A phenylalanine flanked by two arginines sits on a helix of the target, a thioredoxin domain-containing protein from unclassified Caldilineaceae, offering a binder an aromatic surface edged with positive charge. Here a 78-residue minibinder is mutated against it. All structures and binding changes are computed, not measured.

Target: MSRPRWQALAAVAALMLMLAACRADAPDEPVPLVAGEEPAQRAEIAPGELPVGHTREGFLYLGSPEAPLVLYEIFNANCPGCGNHHRFRLPALVREHVQSGVIQMVMVDLAISPEWGEQAHFTAWCLGRQVGAQSQWQFWTDLFEGQASWIAEGEAFSLRLADEAGAEASVMQTCIESEAPAAVAELQAIAEERLLPERWSTPVFRIEDRTGRFLASQVGSPSLEAWNRLVEQALAGASW

Starting binder: DFRELYKEILEILGYDPENGEVELIKDKDGDKLIKVVAYDDDGDIIEFVFYMDEDDENYEEVLDYMEDYVEALREALR

The two are predicted to dock like this:
């Protein structure tokens, strides 16, 4: 499932940067499509048609697995900056960069403290297992939309979201008590080993290219204009 | 005020407020953000950041959201 280099060899991409190793260092010369990769203009993906699923490691994602950039968000349910990001930045990022196929967005749980904060992450993981990744994505949207209620009500709020998504309560409770703690801890261990910068805060973001090469890190969720500059820089850096 | 509310947030979330601080800083582009640094019981550094962007079309909604969040935290402290 690797990518673009294959046969696709035929196709085209100069890009902006994707291929080829093509070479960010290549000048802006036109390249014959057959040999080089100058893909056709990437078509926008309609809302609701975006791929949603889990990475091999188990992280929830939204957006094309073929996107040239992978944007990791390291977050937790209690963080007010994460709430701000999800309410007031994420929808525009999805429209501008995920729907266009530039970014696959990956959610990375960092459910570190306090104990009751972990419950939301356990519930989300279990909901993804019982109902599906689309419902898990919607759970985070709803939780951050109602983050004040999550803070005030705790488990009652998160379990109500799962119930509204169609989860069966006894199956959910068993998963939260017996499976999710180990599963979420494993995801966090992967994040700590591979994704966290030396200094981090939530929300913190990491951008890689499709091969896993580090391109950028961003602390906090800035304006859309700043996000657009960061994405442009990451695309250019993928060419260096 | 807002900084004091962030310290209360740390306390409710179980971080030691004695090992935390709240700063108003600027990033490379001159945009303001609130940076909150805390240490958990194991001594690991936990940082929260919130961008203050008065020119954002959503600025008033962000303020309302933060007020709701703070009110929820105060109720939880009771």

Initially, the binder's second helix lays E61, V62 and Y65 against that phenylalanine, target F88, and Y69 against target P80 and I151. The binder's third strand runs along target S201 and Q218 to P222. Each trial mutates the parent, meaning the best design so far.

Trial 1 is Y65L, and its predicted binding falls short of the parent's. Binder Y65 rests against target G83, R87 and F88 and hydrogen-bonds to Q147. Leucine has neither ring nor hydroxyl, a plausible cost, although the variant cannot be placed reliably.

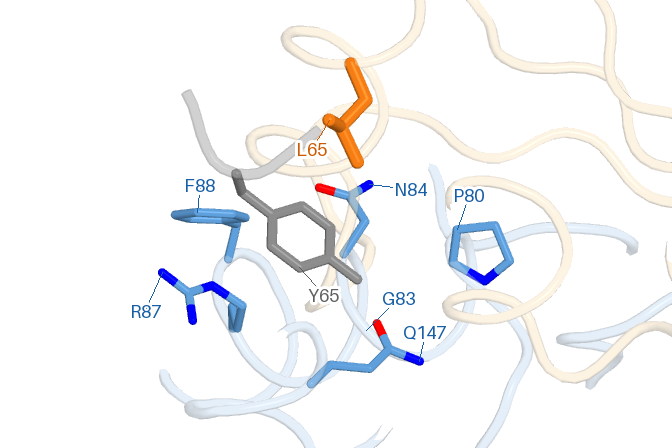
Y65L overlaid on the parent's pose near target P80, R87, F88 and Q147, with the old side chain gray, the new one orange and target residues blue. These views use one predicted model apiece and draw its polar contacts as dashes; a bond that most other predictions lack is treated as absent in the text.

Trial 2, E61Y, is predicted to perform worse than the parent. Binder E61 lies against target F88, where a tyrosine could in principle stack. No dependable pose emerges, so poor accommodation of the larger ring is only a guess.

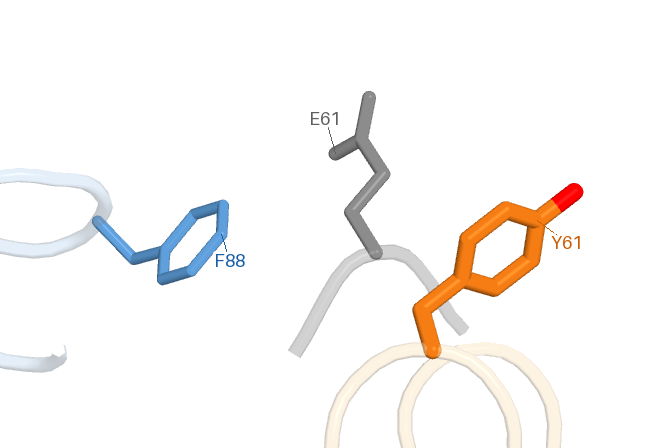
E61Y overlaid on the parent's pose beside target F88.

In trial 3, I45L+Y65L+Y69F weakens the modelled association. Binder I45 has no lasting contact, but both tyrosines hydrogen-bond to the target, and both lose their hydroxyls. The new pose is uncertain. Y65L, unfavorable alone, may be enough to explain the result.

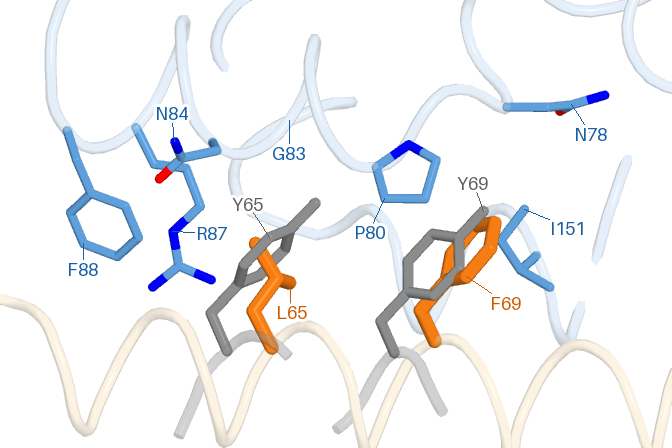
Y65L and Y69F among target N78, P80, R87, F88 and I151.

Scoring trial 4, Y69F, suggests essentially unchanged binding. Binder Y69 touches target P80, Q147 and I151 and hydrogen-bonds to the N78 backbone. Phenylalanine keeps the ring, which may matter more than the hydroxyl, though no reliable pose confirms this. The starting design remains the parent.

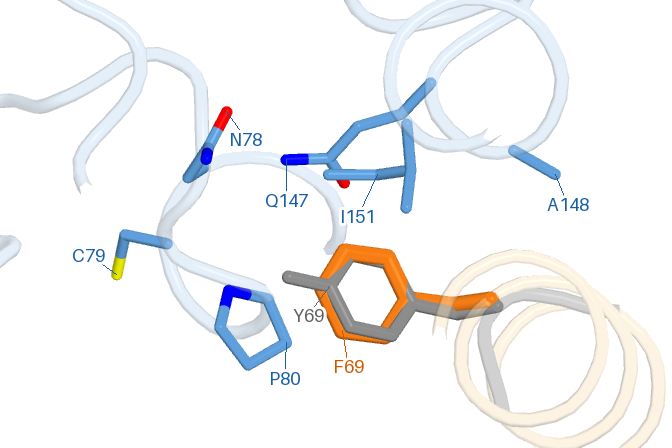
Y69F beside target N78, P80, Q147 and I151.

Trial 5 is D31E+A72G, whose predicted binding far exceeds the parent's. Binder D31 has no stable contact, whereas E31, one methylene longer, reaches target P222 and A226 and hydrogen-bonds to both the backbone and side chain of S223. Binder A72 rests on target A148 and I151, which G72 only grazes. The pose shifts, bringing binder E75 onto target A152 and breaking the salt bridge from binder D56 to target R89. Glutamate's reach is an attractive explanation, but neither mutation is tested alone. Both are carried forward.

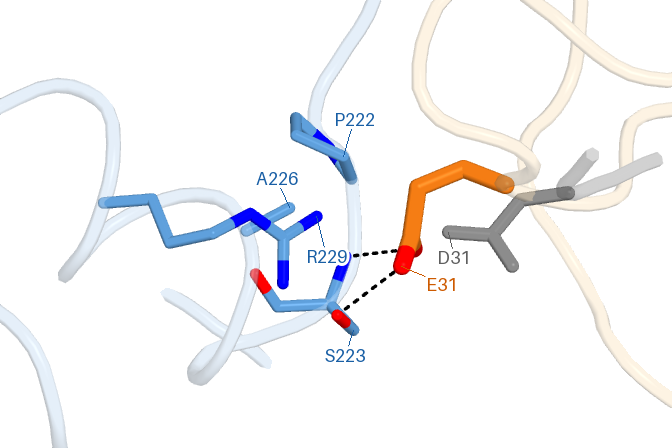
D31E beside target P222, S223, A226 and R229.

Trial 6, Y6W+E31D+Y69P, is predicted to perform far worse than the new parent. There is no trustworthy pose, but each mutation carries a risk. Tryptophan adds bulk where binder Y6 skims target P80, and aspartate shortens the reach toward target S223. Proline removes the ring lying on target P80 and I151 and, lacking a backbone amide hydrogen, may distort the second helix.

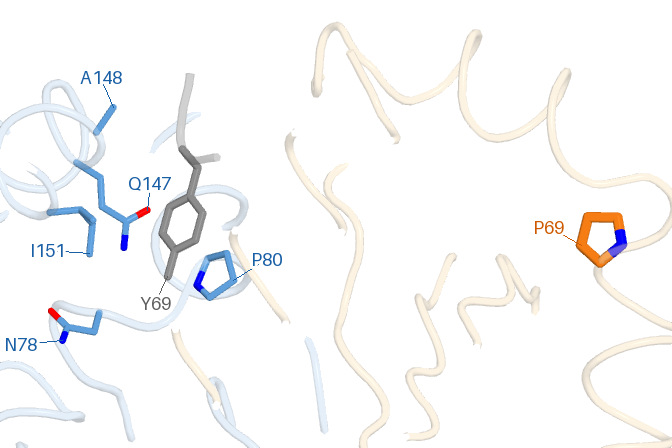
Y69P overlaid on the parent's pose near target N78, P80, Q147 and I151.

In trial 7, V70I leaves the modelled association about the same. Neither side chain at this second-helix position engages the target consistently, so the extra carbon probably has little to offer. The parent is retained.

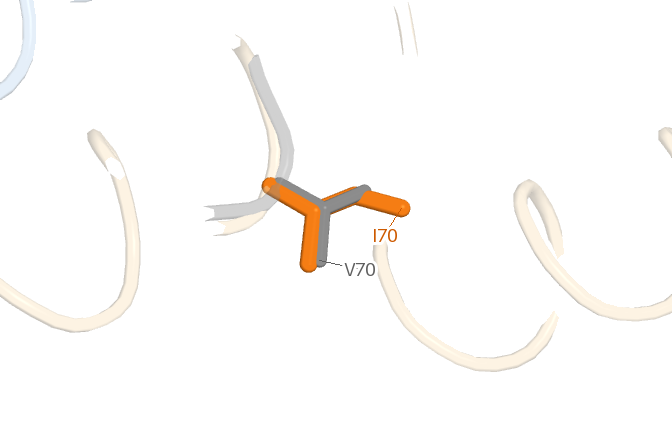
V70I, with no target residue near enough to draw.

Scoring trial 8, G20S, suggests better binding. This position in the binder's first strand makes no steady contact before or after, so contacts do not explain the gain. Serine generally suits a strand better than flexible glycine and might steady the fold. G20S joins the parent.

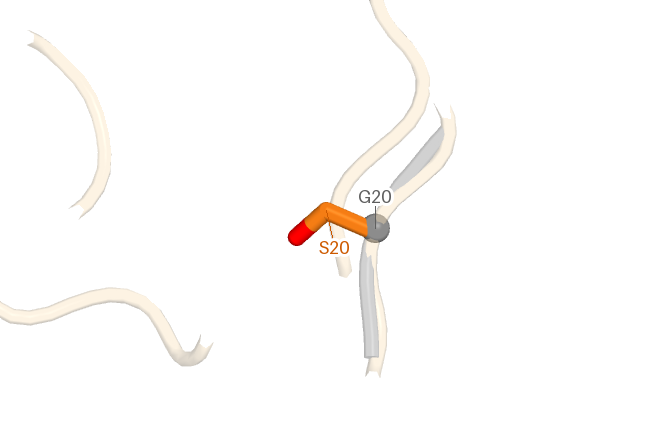
G20S, with the old binder overlaid on the new pose and no target residue near enough to draw.

Trial 9 is N58F, and its predicted binding falls far below the parent's. Binder N58, in a loop, only brushes target F88, while F58 presses against F88 and R89. The pose shifts, and binder D53 forms a salt bridge with target R89. These added contacts do not explain the loss, but fitting the ring may pull the binder from a better arrangement.

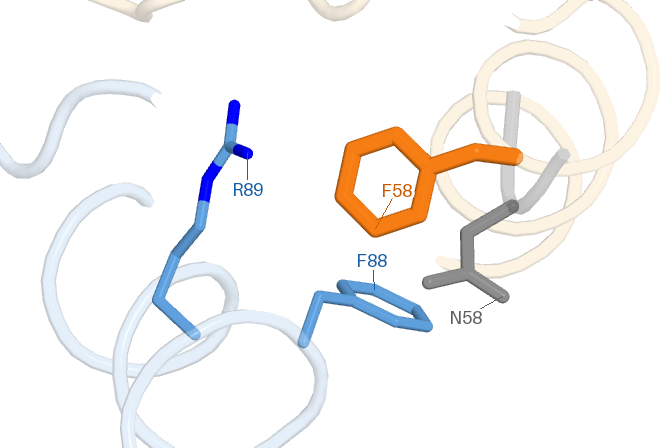
N58F beside target F88 and R89.

Trial 10, Y6F+L13A+E31M, is expected to perform far worse than the parent. Binder M31 merely skims target S223 and R229, without glutamate's hydrogen bonds. In the first helix, F6 loses a faint contact with target P80, and position 13 has no stable contact in either design. As the pose moves, binder E47 loses its salt bridge to target R199, and binder Y65 its hydrogen bond to the target F144 backbone. Removing the E31 carboxylate is a likely, but not isolated, cause.

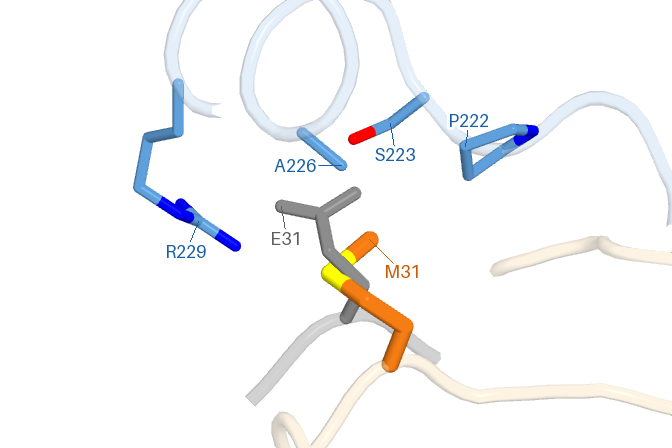
E31M beside target P222, S223, A226 and R229.

In trial 11, E61A makes little difference to the modelled association. Alanine still touches target F88. In a shifted pose, binder Y65 trades its hydrogen bond to the target F144 backbone for one to the P80 backbone, and binder Y51 gains a backbone hydrogen bond to target R89. Position 61 seems to tolerate trimming better than an added ring. The parent keeps E61.

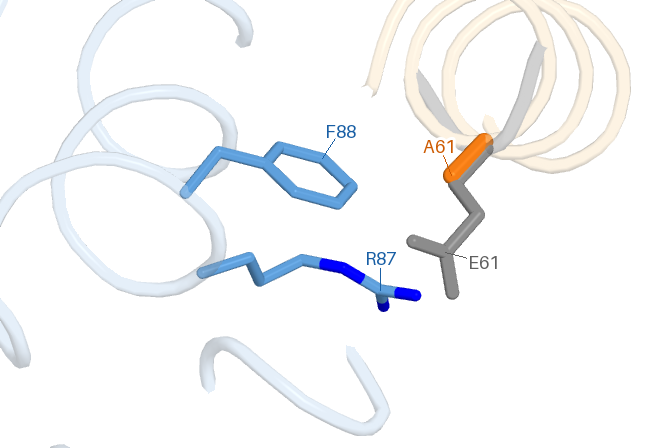
E61A beside target R87 and F88.

Scoring trial 12, L5K, suggests poorer binding. Neither residue holds a target contact, yet the pose shifts, with binder Y65 leaving the target F144 backbone for P80 and N84. A similar exchange is neutral in trial 11, so the cause may lie within the binder, where a charge could disturb the first helix's packing.

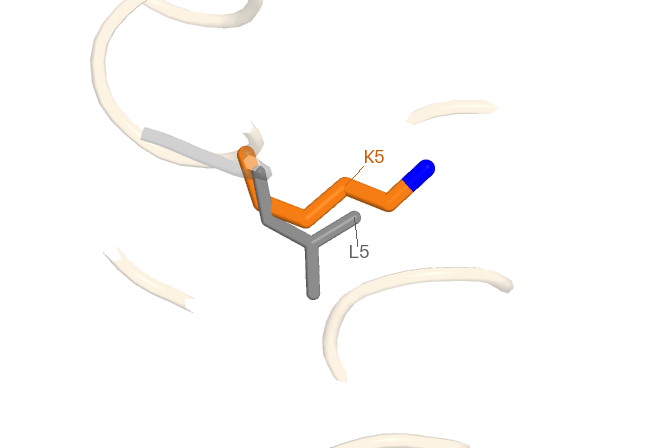
L5K, with no target residue near enough to draw.

Trial 13 is D44N+I45L+V62A, whose predicted binding surpasses the parent's. Positions 44 and 45, in the third strand, remain without steady contacts, and A62 touches target F88 as valine does. Elsewhere, binder Y6 settles on target P80, binder E61 forms a salt bridge with target R87, and binder Y65 hydrogen-bonds to the target G83 backbone. Binder F50 leaves target P80, and binder Y51 loses a backbone hydrogen bond to target N84. A smaller residue at 62 may let the helix seat better, but the credit cannot be divided. All three mutations are carried forward.

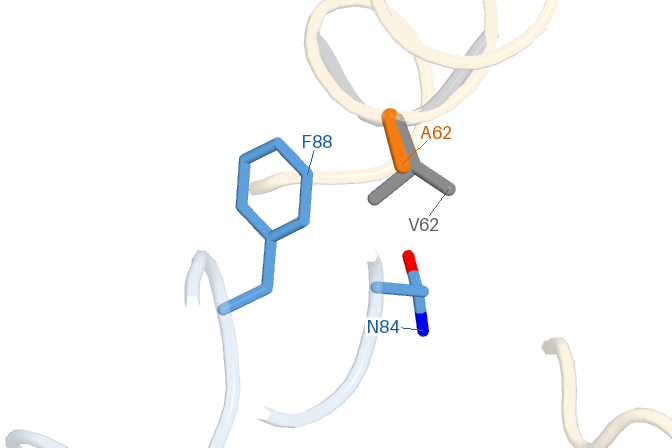
V62A beside target N84 and F88.

Trial 14, E31R+V49I, is predicted to perform worse than the parent. In this parent, binder E31 pairs with target R229 as well as hydrogen-bonding to S223. R31 still touches target A226 but loses those bonds and brings a positive charge near R229. The pose shifts, and binder I49 keeps valine's contact with target V219 without the backbone hydrogen bond to S201. Charge repulsion and looser strand pairing may both contribute.

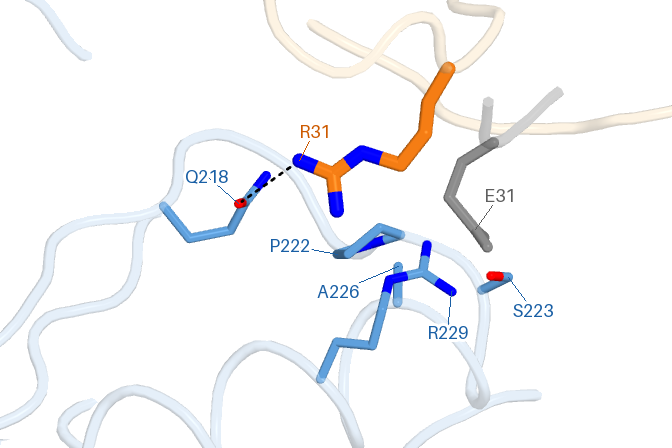
E31R beside target P222, S223, A226 and R229.

In trial 15, E47L+Y65E greatly weakens the modelled association. Binder L47 touches target S201 but cannot replace the salt bridge to R199. Binder E65 stays against target R87 and F88 and gains a salt bridge with R87, yet gives up tyrosine's hydrogen bonds to G83, F144 and Q147. The pose shifts, bringing binder F50 and M52 onto target R89 and F88, respectively, while binder Y6 leaves target P80 and binder Y51 leaves target G220 and S221. The new charge pair apparently cannot repay these losses.

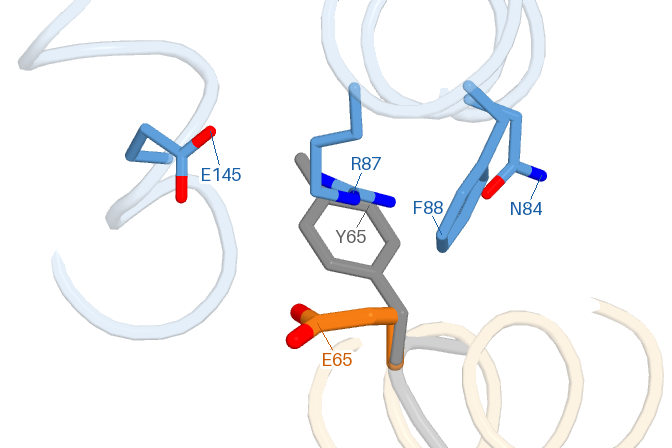
Y65E near target N84, R87, F88 and E145, with the old binder overlaid on the new pose.

Scoring trial 16, A62S, suggests roughly unchanged binding. Serine keeps alanine's contact with target F88 and adds a hydrogen bond to target N84, which binder Y65 now also touches. The bond may only offset the cost of taking a hydroxyl out of water. The parent keeps A62.

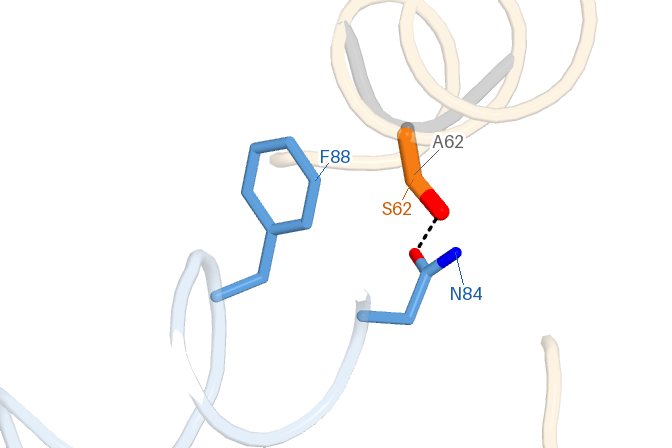
A62S near target N84 and F88, with the old binder overlaid on the new pose.

The best design overall comes from trial 13 and carries G20S+D31E+D44N+I45L+V62A+A72G. Its interface is confidently modelled, and its predicted binding is far better than the starting design's.

Final binder: DFRELYKEILEILGYDPENSEVELIKDKDGEKLIKVVAYDDDGNLIEFVFYMDEDDENYEEALDYMEDYVEGLREALR

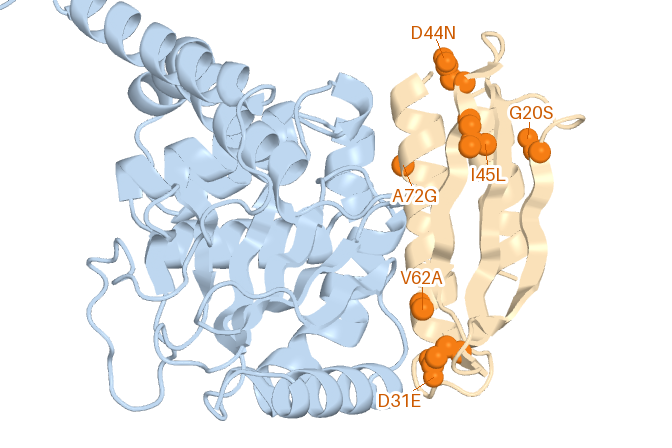
The whole final complex, with the target pale blue, the binder pale orange and the side chains that differ from the start as orange spheres.

Against this target, the predictions favor a binder that combines an aromatic helix face with acidic side chains on its strands. On the helix, they favor tyrosine at 65, which lies against target R87 and F88 while hydrogen-bonding to G83, F144 and Q147. A ring at binder 69 covers target P80 and I151, and its hydroxyl appears dispensable. Small residues, alanine or serine, suit binder 62 beside target F88, while binder 61 accepts glutamate or alanine.

On the strands, the favored designs have glutamate at 31, reaching target S223 and R229, and glutamate at 47, pairing with target R199, while binder V49 and Y51 hold target S201 and Q218 to P222. The evidence for 31, 47 and 49 comes only from combined mutations, and Y51 is never varied. Serine is also preferred to glycine at binder 20, away from the interface.

The predictions disfavor aromatic rings at binder 58 or 61, however inviting target F88 looks, as well as leucine at 65 and lysine at 5. Less certainly, they disfavor aspartate, methionine or arginine at binder 31, leucine at 47, glutamate at 65 and proline at 69. An added contact is worth keeping only when the modelled interface improves as a whole.